# Fitting a nanobody around the tyrosines of a HIRAN domain

A tyrosine sits between two acidic residues on a loop of our target, a HIRAN domain-containing protein from Bacillota. The starting nanobody leans on it with both CDR1 and CDR3, two of its binding loops, while CDR2 meets another pair of tyrosines. All structures and binding effects here are computed rather than measured.

Target sequence: MMKKVFITLTGTKYYFGDDFMEKGMKIRLEKEPDNEYDKEAIKVIYEGLGKVGYVANSSYTVIGEAMSAGRLYDKIGDIAYAKVVLVTQRGTICKKSLKNEAEKKPEEKNKDNI

Starting nanobody: EVKLVESGGGLVQPGGSLRLSCAASGFDTSGLVMGWYRQTPGKQRDLVADIISGGNALYGDSVKGRFTISRDNTKNTVYLQMNSLKPEDTAVYYCAAAAISRGGPEYWGQGTQVTVSS

The predicted pose of the binder on its target:
Amino acid sequence: MMKKVFITLTGTKYYFGDDFMEKGMKIRLEKEPDNEYDKEAIKVIYEGLGKVGYVANSSYTVIGEAMSAGRLYDKIGDIAYAKVVLVTQRGTICKKSLKNEAEKKPEEKNKDNI
Amino acid sequence: EVKLVESGGGLVQPGGSLRLSCAASGFDTSGLVMGWYRQTPGKQRDLVADIISGGNALYGDSVKGRFTISRDNTKNTVYLQMNSLKPEDTAVYYCAAAAISRGGPEYWGQGTQVTVSS
Repeated sequence: MMKKVFITLTGTKYYFGDDFMEKGMKIRLEKEPDNEYDKEAIKVIYEGLGKVGYVANSSYTVIGEAMSAGRLYDKIGDIAYAKVVLVTQRGTICKKSLKNEAEKKPEEKNKDNI
Repeated sequence: EVKLVESGGGLVQPGGSLRLSCAASGFDTSGLVMGWYRQTPGKQRDLVADIISGGNALYGDSVKGRFTISRDNTKNTVYLQMNSLKPEDTAVYYCAAAAISRGGPEYWGQGTQVTVSS
């Protein structure tokens, strides 16, 4: 069972801007644990360009009710994917499907116990 | 420890130029926005210019075309070249650093006074 959450792609103006972005584009999320200034940093990669921004991780950068990087961090692996929903002047809203954690491991737990 | 040290402020006549420097120590700046803010008494600090490693810069509307921010990664130093100075540019100028994911500056220098007066 999957649920959808929204995240904010911020900082694009420091890289390639947001003119290349269209609804439905797939982006890669990569944890950046060696970031000295945000230990919950998740960089955003677009294939062919490289780093295009970060997942927003503060009240100043998160748009609306979108999930911050800190809230997302423990719900994804080191590499994950999201899709662009809407480009706005304050940032780009993307959607991410998350697995229910209980569903993620029930068969592995049964294997280990049996 | 992160430390930001500004220099190059002073008194200048209208139409003149100044160059501010900000030396950073105690951190790798490659994931950071580095830049300059300015503050007049009784007001919030306003963005003047900032830049990431690799060269993309942003400017406040009132300084666009007159100020240029640049960065020397070998010296871990950010510069602000201020040309065509006006009395309204008079302020304390602060160097600042921020993580892109968090948006606002989290590290500040102590500031340097710039005064534009005839």

That loop tyrosine is target Y37. Numbering runs sequentially along each chain, not by an antibody scheme. Every replacement is in the binder, and each variant is compared with the reference, the best design so far.

## 1. D50E

Q: In CDR2, D50 rests against target Y14 and hydrogen-bonds to it. Is D50E predicted to bind worse than the reference?

A: No, they're comparable, so D50 stays. Glutamate keeps both interactions and adds a salt bridge to target K13, perhaps offset by the cost of ordering a longer side chain.

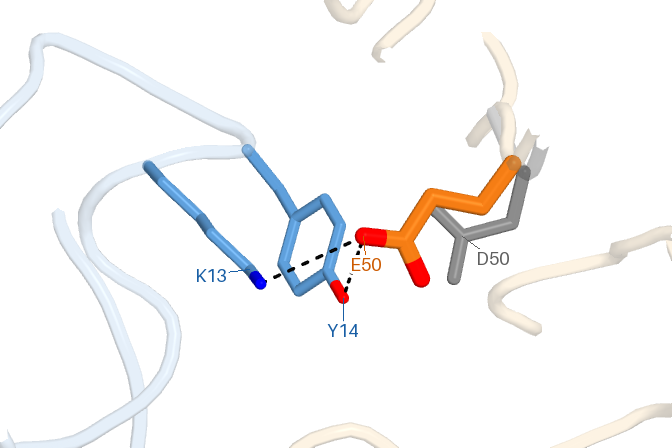
D50E beside target K13 and Y14, with the old side chain gray, the new one orange and target residues blue. Each close-up shows one of several predicted models, with close polar atoms joined by dashes; the text follows the consensus of the predictions, so the two can differ.

## 2. G104Y

Q: G104 in CDR3 has no steady target contact. Is the prediction for G104Y better, worse or a tie?

A: Better, by a wide margin, making this the reference. The tyrosine lies against target S58 and Y60, probably covering surface that glycine leaves bare.

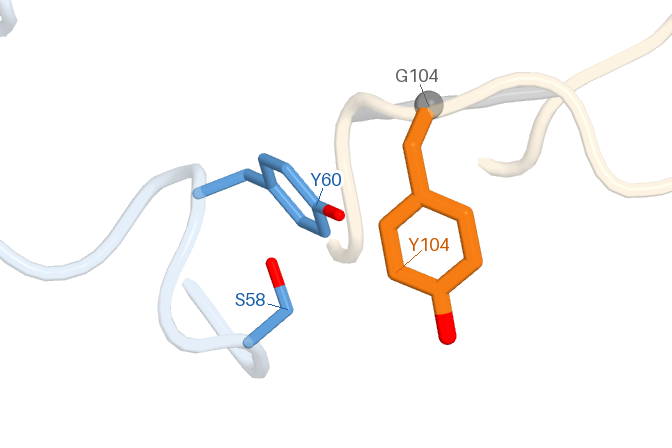
G104Y with target S58 and Y60.

## 3. D28T

Q: D28 in CDR1 lacks a stable partner on the target. Could D28T cost the binder some predicted grip?

A: No, the modelled grip stays about the same, and the reference stands. T28 touches target E36 and makes backbone hydrogen bonds to E36 and Y37, without evident benefit.

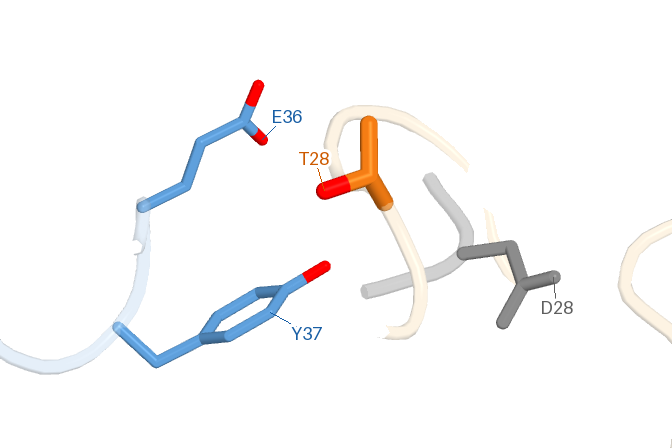
D28T with target E36 and Y37.

## 4. R102G

Q: In CDR3, R102 forms a salt bridge with target D38, touches N57 and S58, and hydrogen-bonds to Y37 and S58. Does R102G enhance predicted binding?

A: No, it is greatly diminished. Glycine offers only a backbone hydrogen bond to target T10. Losing arginine's reach and loosening the loop may both contribute.

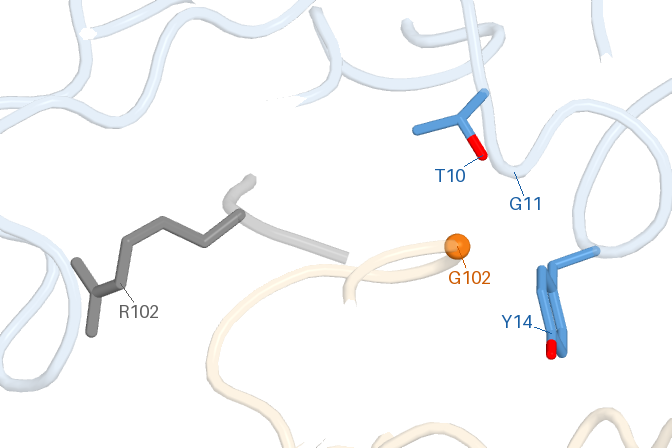
R102G near target T10, G11 and Y14, with the old binder laid onto the new pose.

## 5. G103H

Q: G103 in CDR3 just grazes target T61. Verdict on G103H?

A: Detrimental, in the prediction. Histidine gains a hydrogen bond to target Y14, while binder Y104 loses touch with target S58. The loop may need glycine's compactness or backbone freedom here.

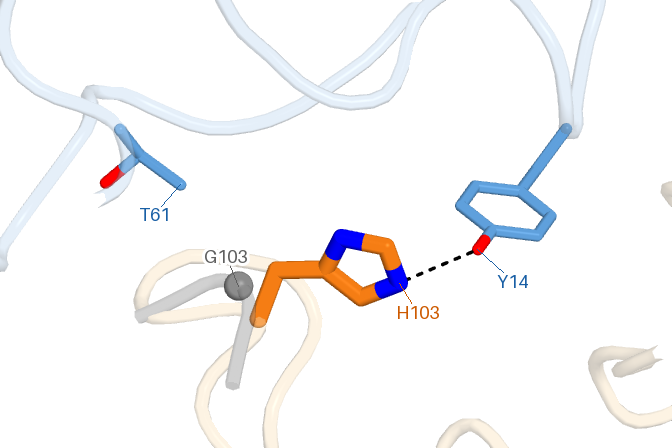
G103H with target Y14 and T61.

## 6. L58Y

Q: L58 in CDR2 nestles against target K13 and Y14. May I ask whether L58Y reduces the predicted hold?

A: Yes, the modelled hold is reduced. Tyrosine still meets target K13 but loses Y14, suggesting that leucine's branched shape fits better than a flat ring.

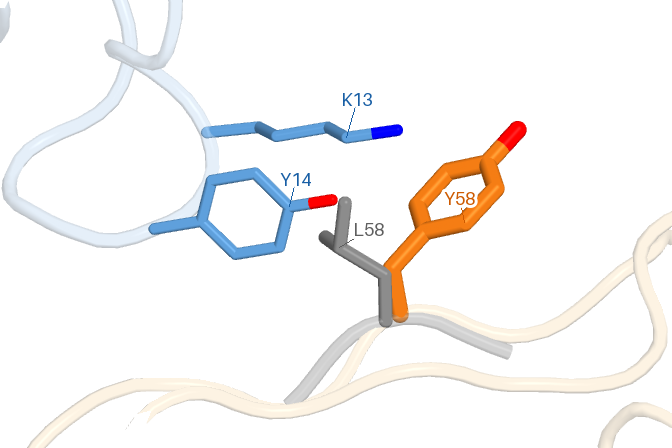
L58Y with target K13 and Y14.

## 7. S101Y

Q: S101 in CDR3 hydrogen-bonds to target D38 and, through its backbone, to N57 and T61. Is S101Y expected to bind worse than the reference?

A: Yes, far worse. The backbone bonds survive, and the ring meets target D38, A41, Y54 and N57, but the side-chain hydrogen bond moves from D38 to N35. Tyrosine probably crowds this polar niche.

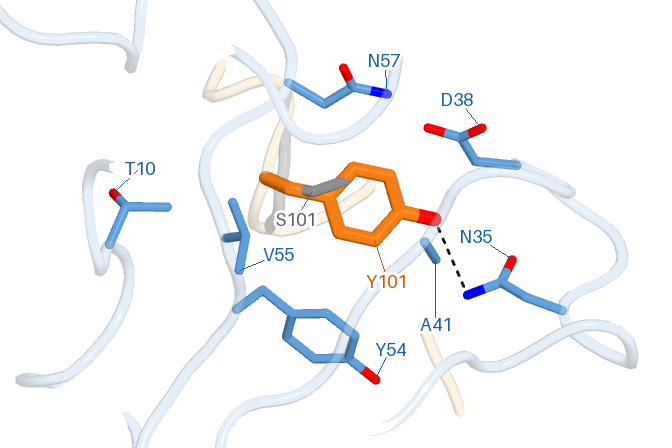
S101Y among target residues including N35, D38, A41, Y54 and N57.

## 8. G54D

Q: G54 in CDR2 makes no lasting contact. Which tag does the prediction give G54D: better, worse or tie?

A: Better, and it becomes the reference. Aspartate touches target Y15, hydrogen-bonds to it and forms a salt bridge with K51. A carboxylate seems well matched to that neighboring hydroxyl and positive charge.

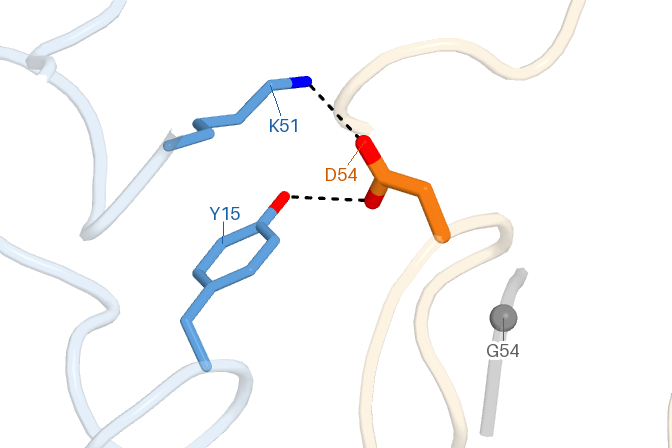
G54D with target Y15 and K51.

## 9. N56H+Y104F

Q: N56 in CDR2 touches target Y14 and hydrogen-bonds to the backbone of Y14 and Y15, while binder Y104 leans on target Y60. Could N56H+Y104F cost some grip?

A: Yes, the predicted grip loosens sharply. H56 still touches target Y14 but loses the hydrogen bonds, and binder D54 parts from target Y15 and K51. F104 stays on target Y60. This suggests trouble in CDR2, though neither replacement is tested alone.

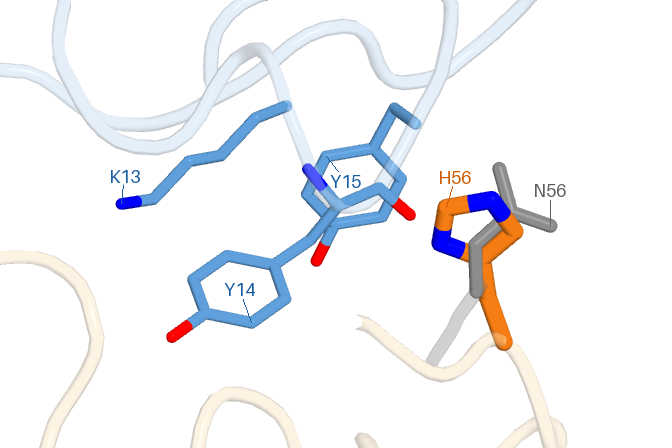
N56H with target K13, Y14 and Y15.

## 10. D54M

Q: Binder D54 engages target Y15 and K51. Is predicted binding enhanced by D54M?

A: No, diminished. Methionine finds no steady partner, which supports the idea that aspartate's charge and hydrogen bonding matter more than simply having a side chain here.

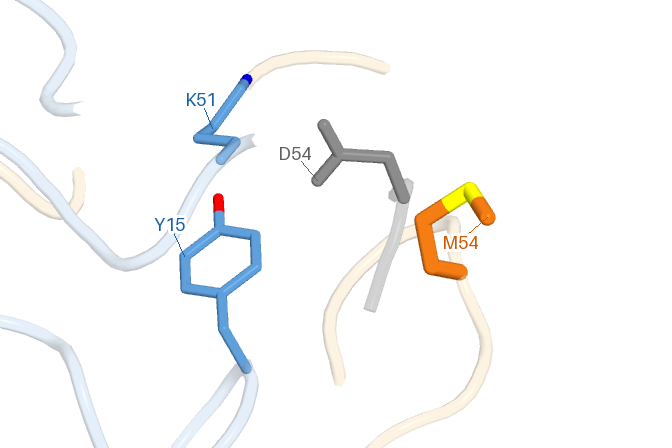
D54M with target Y15 and K51.

## 11. D28T+A99I

Q: Binder D28 now brushes target E36, and A99 in CDR3 sits against target Y37. Verdict on D28T+A99I?

A: Beneficial, as computed, and both replacements enter the reference. I99 reaches target D38 as well as Y37, while T28 only skims E36. Binder R102 gives up its salt bridge and its bond to target Y37. Since D28T alone ties with an earlier reference, fuller packing by isoleucine is the likelier cause.

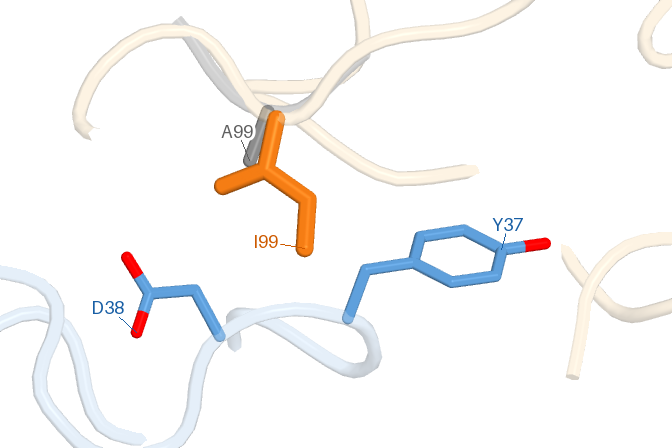
A99I with target Y37 and D38.

## 12. L32S

Q: L32 in CDR1 presses against target Y37. If you don't mind my asking, does L32S reduce the binder's hold?

A: Yes, the predicted hold is reduced. Serine makes no stable contact, presumably being too short and polar to cover the aromatic ring.

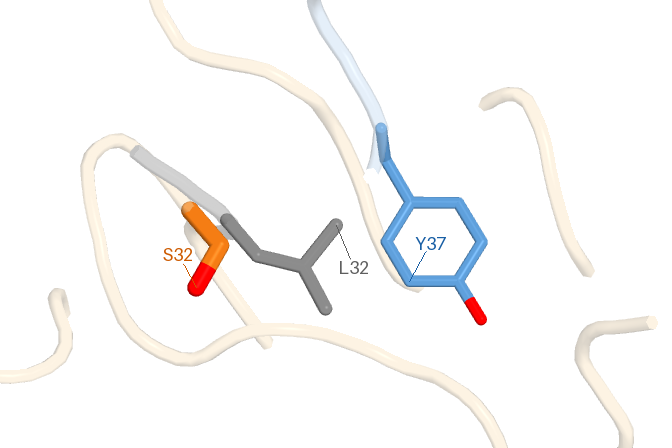
L32S with target Y37.

## 13. D54G+R102G

Q: Binder D54 pairs with target Y15 and K51, while binder R102 touches target S58 and bonds to it through its backbone. Is D54G+R102G predicted to bind worse than the reference?

A: Yes, far worse. The modelled complex is too uncertain for its contacts to be read. Still, the outcome agrees with the earlier comparisons, where glycine is the poorer residue at each position.

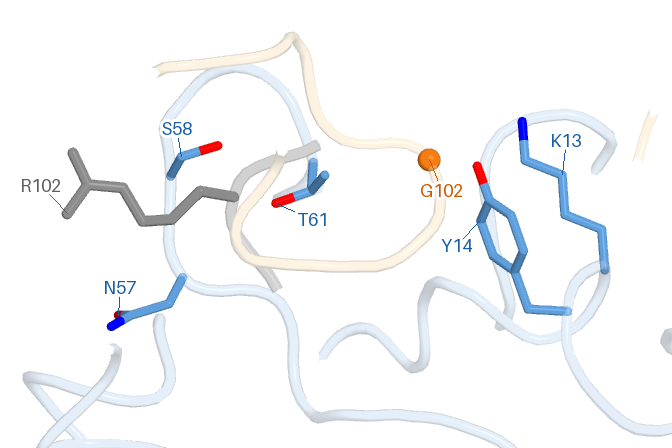
R102G near target K13, Y14, N57, S58 and T61, with the variant laid onto the earlier design's pose.

## 14. S101H

Q: Binder S101 still hydrogen-bonds to target D38, N57 and T61. How should we tag S101H: better, worse or tie?

A: Worse, by a large predicted margin. Histidine keeps those bonds and lies against target D38 and Y54, while binder I99 slips off D38. The contacts alone hardly explain such a drop, but the ring's bulk may strain the fit.

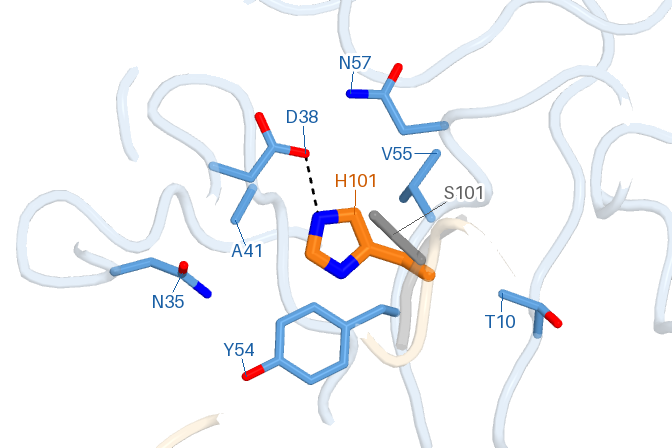
S101H among target residues including D38, Y54 and N57.

## 15. S101V

Q: The hydroxyl of binder S101 bonds to target D38. Could S101V cost the binder some grip?

A: Yes, the computed grip loosens greatly. Valine keeps the backbone bonds and touches target D38, Y54 and N57, but its side chain cannot hydrogen-bond. Binder I99 again loses target D38. Even modest extra bulk seems to fit poorly.

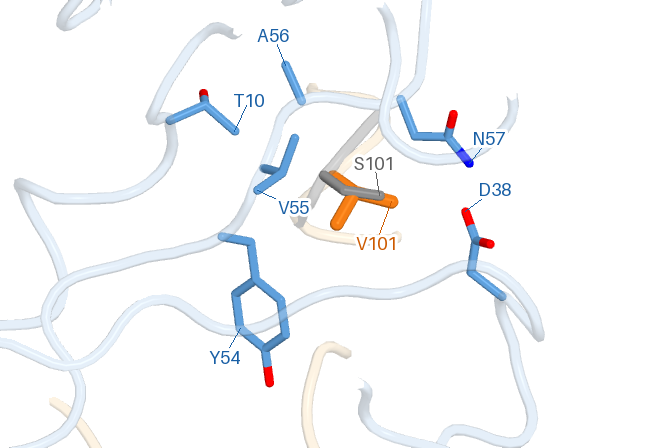
S101V among target residues including D38, Y54 and N57.

## 16. V33L+I100V

Q: V33 in CDR1 touches target Y14, and I100 in CDR3 spans target G11, Y14 and Y54. Does V33L+I100V enhance predicted binding?

A: No, it is essentially unaltered, so the reference stays. L33 keeps target Y14, while V100 retains only Y54. Both replacements may be tolerated, or their effects may cancel.

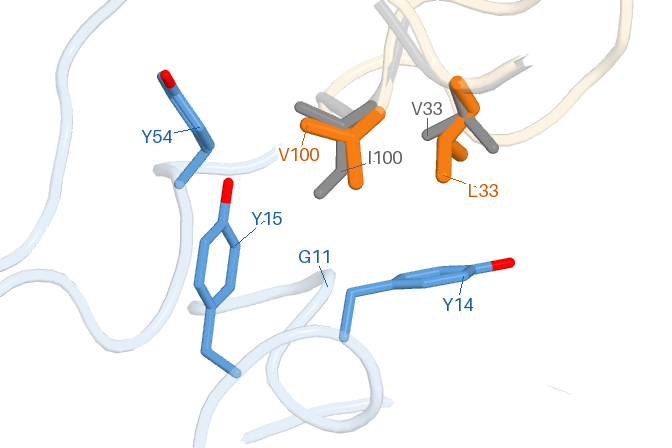
V33L+I100V with target G11, Y14, Y15 and Y54.

## What this target wants

The best design is the start plus D28T+G54D+A99I+G104Y. It is predicted to bind far better than the starting nanobody, with a confidently modelled interface.

Final sequence: EVKLVESGGGLVQPGGSLRLSCAASGFTTSGLVMGWYRQTPGKQRDLVADIISDGNALYGDSVKGRFTISRDNTKNTVYLQMNSLKPEDTAVYYCAAAIISRGYPEYWGQGTQVTVSS

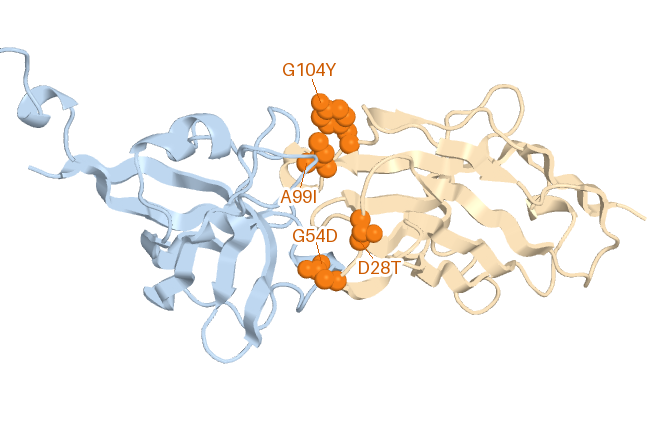
The whole final complex, with the target pale blue, the binder pale orange and side chains that differ from the start as orange spheres.

The predictions favor hydrophobic side chains against the target's tyrosines: binder L32 and probably I99 on target Y37, binder L58 on target Y14, and a tyrosine at binder position 104 on target Y60. Binder positions 33 and 100 appear to allow some aliphatic variation.

They also favor closely matched polar groups: aspartate at binder position 54 for target Y15 and K51, a small serine at 101 for target D38, and probably asparagine at 56 for the target backbone. Alongside that serine, arginine at 102 and glycine at 103 are worth keeping.

The changes they disfavor are extra bulk at binder positions 58, 101 and 103, trimming 32 or 102, and removing the charge at 54. An added contact is no guarantee of better predicted binding, especially where the new side chain has little room.